Side-chain swaps in an antibody Fv modelled against an EthD domain-containing protein

The target was an EthD domain-containing protein from Actinomycetes, possibly a single domain of it: MITTIALLKAREGLSRDEFVDYYENRHVPLILGLAPAPALYTRSYLPETGERGFPADFDVITHMKFADEATRGAWLALVLADGSGVAEDEARFLDRSRTRSWTVEEHSSS

The starting Fv, with heavy (HC) and light (LC) chains each numbered sequentially and unprefixed residues below belonging to the target, was: VH: QVQLVQSGAEVKKPGESVKVSCKASGYTFTSYFMHWVRQAPGQGLEWMGWIYPDDDKTQYNEKFKGRVTITADKSTSTAYMELSSLRSEDTAVYYCAREDILSDYWGQGTTVTVSS VL: DIQMTQSPSSLSASVGDRVTITCKASQNVLNFLAWYQQKPGKAPKLLISSASKLLSGVPSRFSGSGSGTDFTLTISSLQPEDFATYFCQQGLRGRYTFGQGTKVEIK

Every structure and effect described here was computed by prediction, and none was measured.

1. For the variant with HC L102→N (CDR-H3) and LC F32→Y (CDR-L1), predicted affinity rose relative to the starting design. The asparagine traded nonpolar contact with L14 for hydrogen bonds to E18 and the G13 backbone. The tyrosine still lay against R26 and D89, and added hydrogen bonds to D89 and the R26 backbone. Either swap may have helped by supplying polar partners, and the pair became the template.

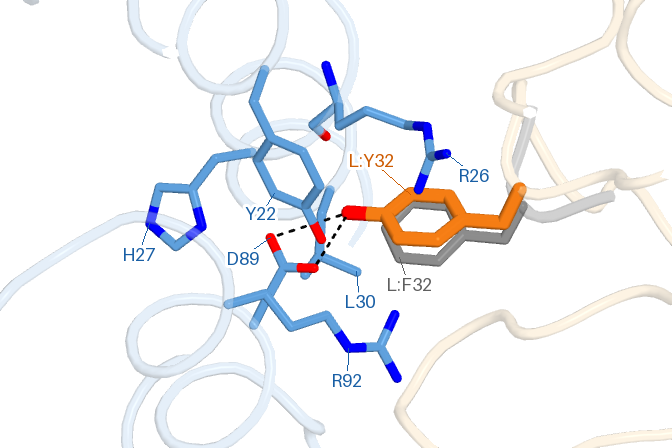
LC F32→Y near target R26, L30 and D89, with the old side chain gray, the new one orange and target residues blue. Throughout, dashed lines are the polar contacts of just the one model drawn; the discussion ignores those that don't recur across predictions.

2. The binder with HC N102→G and LC G91→R (CDR-L3) was predicted to underperform the template by a wide margin. Glycine gave up the bonds to G13 and E18. The arginine found no lasting partner, although its bulk may have disturbed the loop.

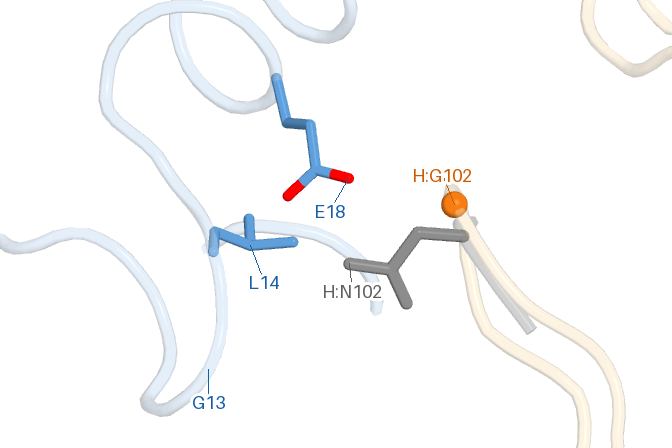
HC N102→G beside target G13, L14 and E18.

3. With LC L33→F (CDR-L1) and LC G94→S (CDR-L3), predicted binding improved over the template. Unlike glycine, the serine reached the target, resting against E88 and hydrogen bonding to R92. LC position 33 made no steady contact before or after, so any contribution was probably indirect. HC N102 lost its bond to G13, but both swaps entered the template.

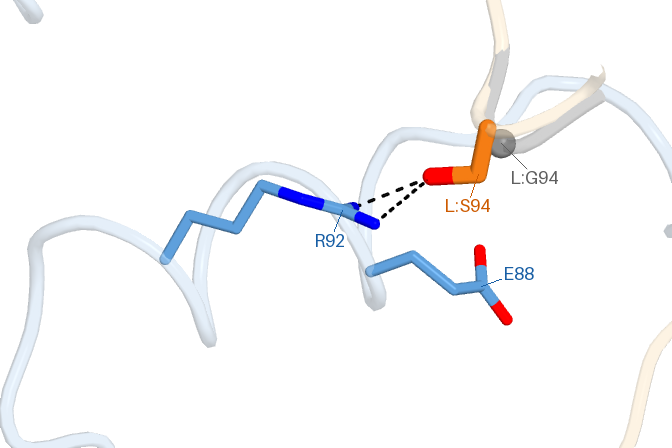
LC G94→S beside target E88 and R92.

4. HC S31→Q (CDR-H1) with HC E99→W (CDR-H3) probably made a worse binder, according to the model. Tryptophan only grazed R92, where glutamate had formed a salt bridge, and this lost charge pairing was the likelier cause. HC position 31 remained peripheral.

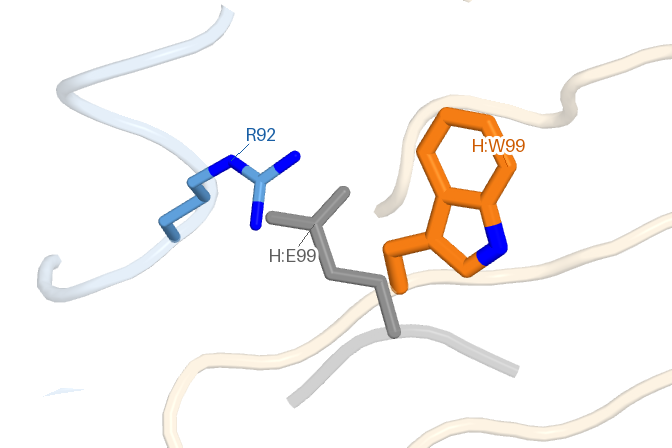
HC E99→W beside target R92.

5. For the variant with HC K57→E (CDR-H2), LC L30→V (CDR-L1), LC S49→L (framework) and LC R93→M (CDR-L3), predicted affinity fell sharply. The glutamate put a negative charge next to E88, a plausible source of repulsion. The shorter valine kept P29 but lost target L30, while the leucine made no steady contact. Methionine retained S84 and gained L34.

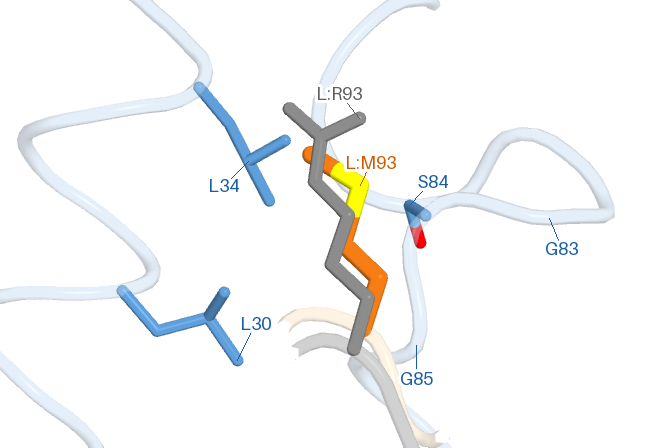
LC R93→M near target L34 and S84.

6. The binder with HC F33→I (CDR-H1) and HC D100→E (CDR-H3) was expected to bind less well than the template. Phenylalanine had spanned E88, A91 and R92 on a target helix, whereas isoleucine reached only E88. The longer acid preserved the salt bridge to R11, which pointed to the missing ring as the main cost.

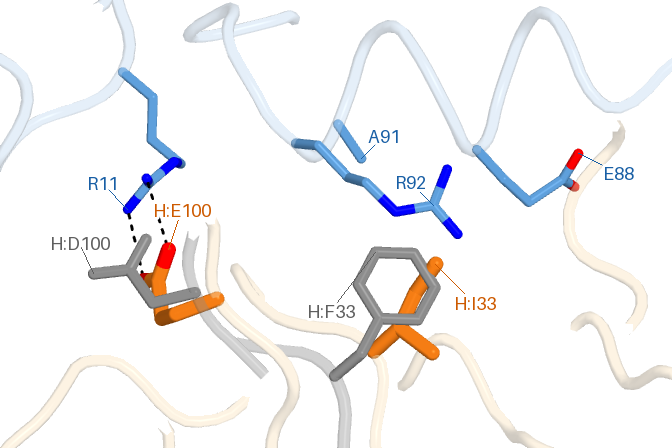
HC F33→I and HC D100→E with target R11, E88, A91 and R92.

7. With LC Y32→W and LC Y96→W (CDR-L3), predicted binding deteriorated greatly. The first tryptophan lay against R26, D89 and R92 but made none of the tyrosine's hydrogen bonds. The second lost the bond to R92 and had no steady contact. Larger rings apparently fitted these sites poorly.

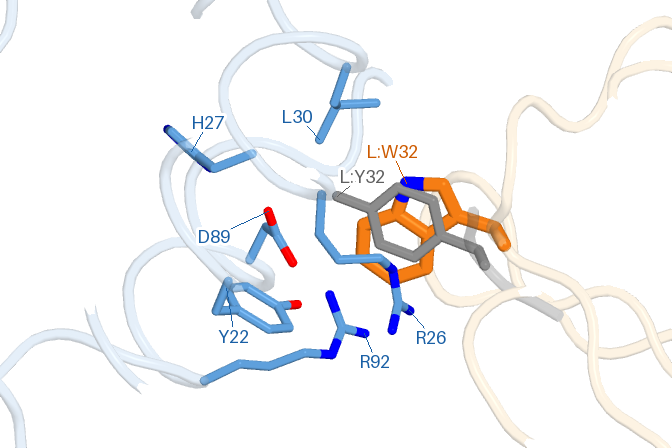
LC Y32→W among target R26, D89 and R92.

8. HC F33→V with HC I101→V (CDR-H3) was modelled as a much weaker binder. HC V101 still met L14 and Y22, but HC V33 no longer engaged the helix, and the salt bridge from HC E99 to R92 disappeared. The ring may therefore also have supported neighbouring contacts.

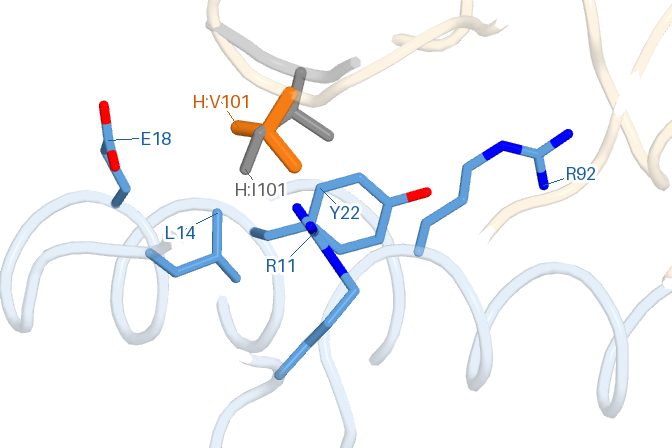
HC I101→V near target L14 and Y22.

9. For the variant with LC N31→K (CDR-L1) and LC Y32→K, predicted affinity dropped far below the template's. LC K31 lost the asparagine's backbone hydrogen bond to R26. LC K32 formed a salt bridge with D89 and a hydrogen bond to Y22, yet gave up L30 and the bond to the R26 backbone. Placing lysines beside the positive R26 may have outweighed the new pairing.

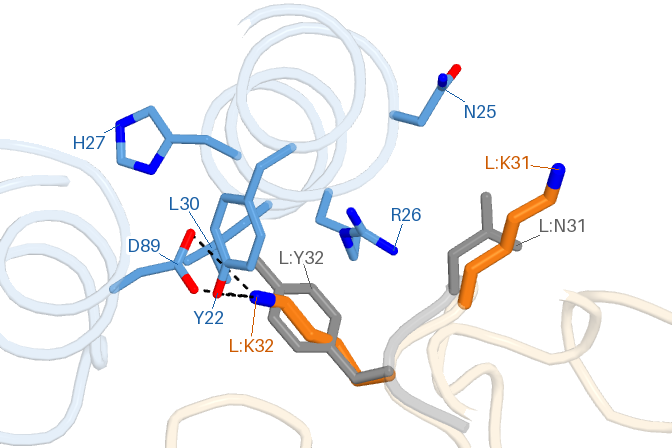
LC Y32→K and LC N31→K around target Y22, R26 and D89.

10. The binder with HC F33→V and LC S94→G was predicted to fall well short of the template. Both smaller residues merely brushed E88, and the serine's bond to R92 was gone. The helix carrying those residues thus lost cover from both chains, which probably explained the drop.

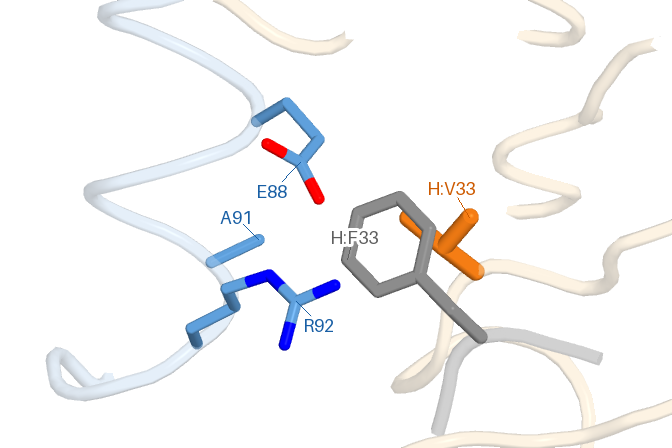
HC F33→V facing target E88, A91 and R92.

11. With HC N102→I and LC Y32→L, computed binding worsened markedly. Isoleucine touched E18 without hydrogen bonding to it, and leucine retained only contact with R26. As in round 1, the result suggested that polar groups suited at least one of these sites.

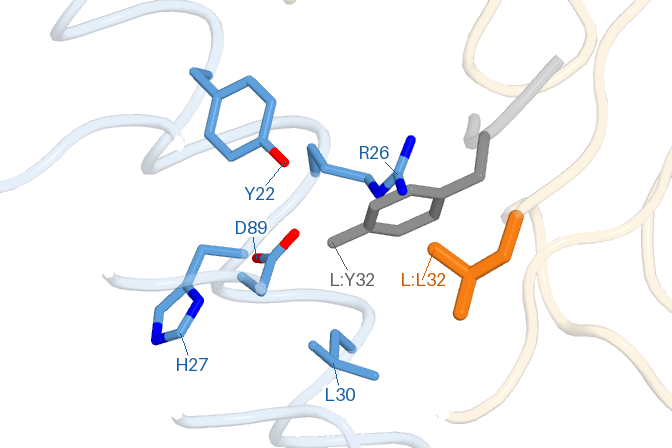
LC Y32→L near target R26, L30 and D89.

12. HC Y32→H (CDR-H1), HC D100→L, LC R93→L and LC S94→Q together gave a far poorer predicted binder. The model could not place this Fv reliably, so its new contacts were unknown. Leucine could not have kept the salt bridge from HC D100 to R11, but no swap could be singled out.

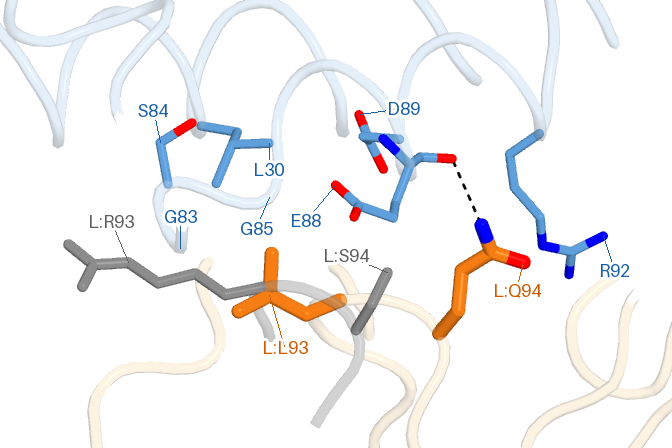
LC S94→Q and LC R93→L with target S84, E88 and R92.

13. For the variant with HC I101→F, LC L30→I, LC Y32→F and LC L92→F (CDR-L3), predicted affinity fell. HC F101 added contact with E18, and LC F92 settled against target L30, which LC I30 no longer reached. LC F32 kept the tyrosine's ring contacts without its hydrogen bonds, again suggesting a role for the hydroxyl.

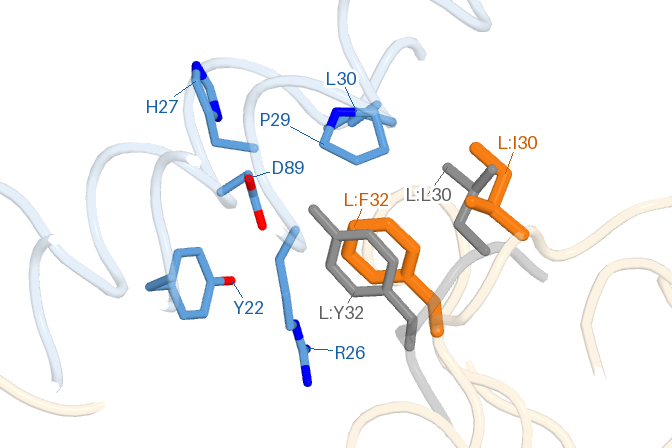
LC Y32→F and LC L30→I near target R26, P29, L30 and D89.

14. The binder with HC S31→K, HC S103→I (CDR-H3), LC L92→F and LC Y96→F was predicted to outbind the template. LC F92 gave firm hydrophobic contact with L30, which leucine had only skimmed, while LC F96 lost the hydrogen bond to R92. HC K31 stayed marginal and HC I103 made no steady contact. Elsewhere, HC T28 bonded to E12 and HC I101 gained E18 and a backbone bond to R26, although HC N102 lost its bond to E18. Credit could not be divided, and all four swaps joined the template.

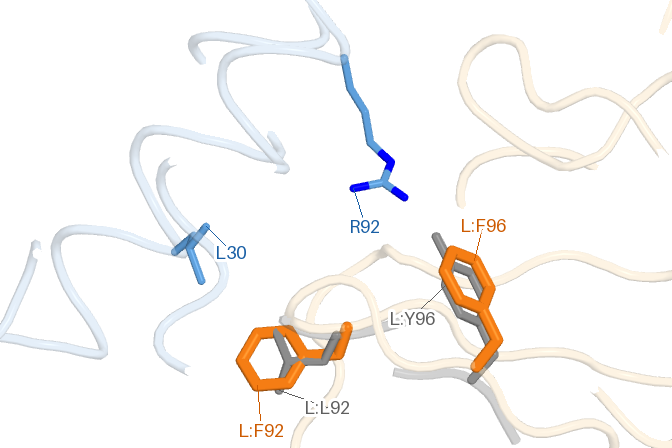
LC L92→F and LC Y96→F with target L30 and R92.

15. With HC F33→D and LC R93→T, predicted binding declined steeply, and no trustworthy complex emerged. The arginine had contacted L30 and S84 and hydrogen bonded to the backbone of G83 and S84. Threonine was perhaps too short for this, and aspartate risked repelling E88.

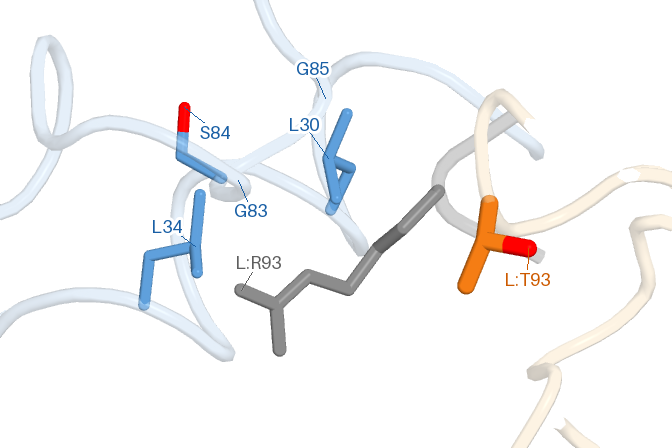
LC R93→T near target L30, G83 and S84.

16. HC F33→S with LC R93→K was computed to be a weaker binder. Serine did not engage the helix. Lysine kept the charge and the contact with S84, but lost L30 and the backbone bonds, so charge alone did not appear to reproduce arginine's interactions.

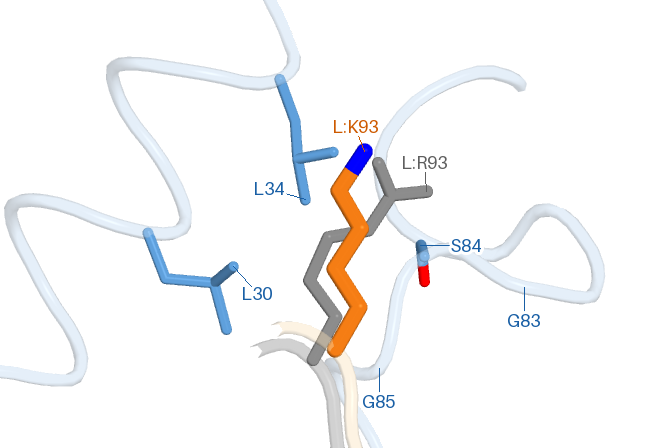
LC R93→K near target L30, G83 and S84.

17. For the variant with HC K57→G and LC Y32→W, predicted affinity fell heavily. Glycine removed the salt bridge to E88. Tryptophan again kept contact with R26 and D89 without hydrogen bonding, and neighbouring LC N31 lost its bonds to R26. Either loss could have contributed.

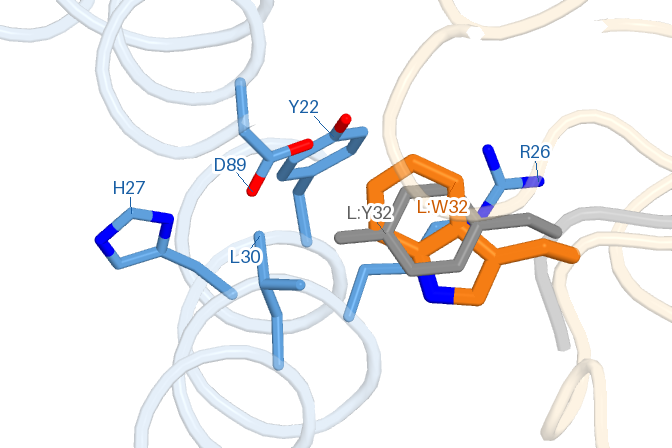
LC Y32→W beside target R26 and D89.

18. The binder with HC Y52→R (CDR-H2) and LC R93→N was predicted to underperform the template. HC R52 still touched A91, but HC F33 lost contact with E88. The asparagine bonded to the backbone of G83 and G85 yet no longer lay against L30 or S84, possibly for lack of reach.

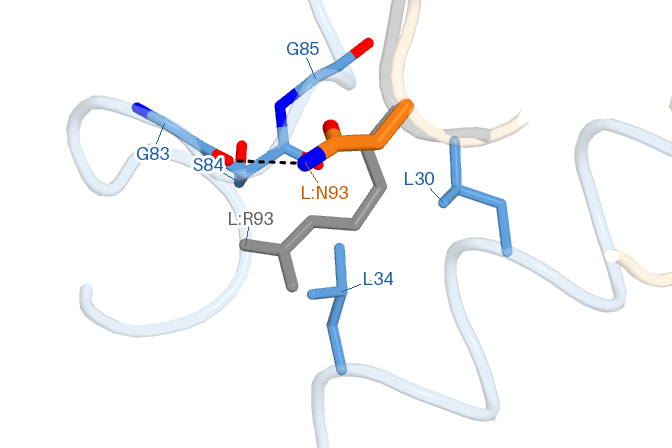
LC R93→N near target G83, S84 and G85.

The best design was the template from round 14, predicted to bind far better than the start and with a confidently modelled interface. It carried HC S31→K, L102→N and S103→I, together with LC F32→Y, L33→F, L92→F, G94→S and Y96→F: VH: QVQLVQSGAEVKKPGESVKVSCKASGYTFTKYFMHWVRQAPGQGLEWMGWIYPDDDKTQYNEKFKGRVTITADKSTSTAYMELSSLRSEDTAVYYCAREDINIDYWGQGTTVTVSS VL: DIQMTQSPSSLSASVGDRVTITCKASQNVLNYFAWYQQKPGKAPKLLISSASKLLSGVPSRFSGSGSGTDFTLTISSLQPEDFATYFCQQGFRSRFTFGQGTKVEIK

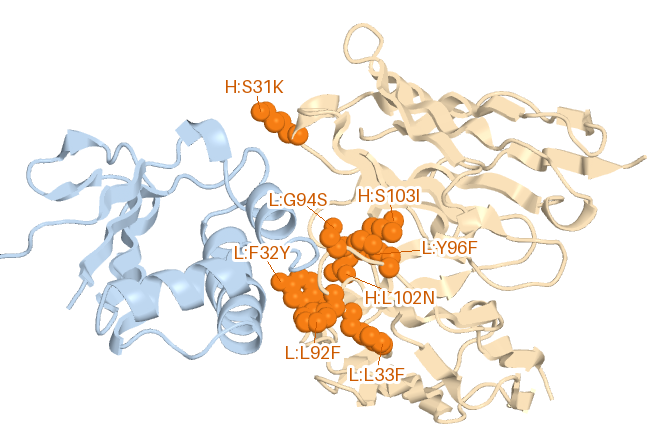
The final complex, with the target pale blue, the binder pale orange and side chains that differ from the start as orange spheres.

Although swaps were never tested singly, the predictions favored a consistent arrangement. The target helix bearing E88, A91 and R92 was best covered by aromatic HC F33, alongside HC W50 and HC Y52, with small, polar LC S94 bonding to R92. Target charges were met by opposites: HC K57 for E88, HC E99 for R92, HC D100 for R11 and LC K53 for D21. Between R26 and D89, the preferred residue was LC Y32, offering both a ring and a hydroxyl, while LC N31 and HC N102 gave R26 further polar partners. Hydrophobic side chains suited L14 and Y22 (HC I101) and P29 and L30 (LC L30 and LC F92), and the long LC R93 reached the backbone of the G83–S84 loop.

The predictions disfavored designs that shrank HC F33, replaced LC Y32 or LC R93, removed salt bridges or set like charges together. Tryptophan at HC 99, LC 32 or LC 96 likewise appeared only in designs predicted to bind less well.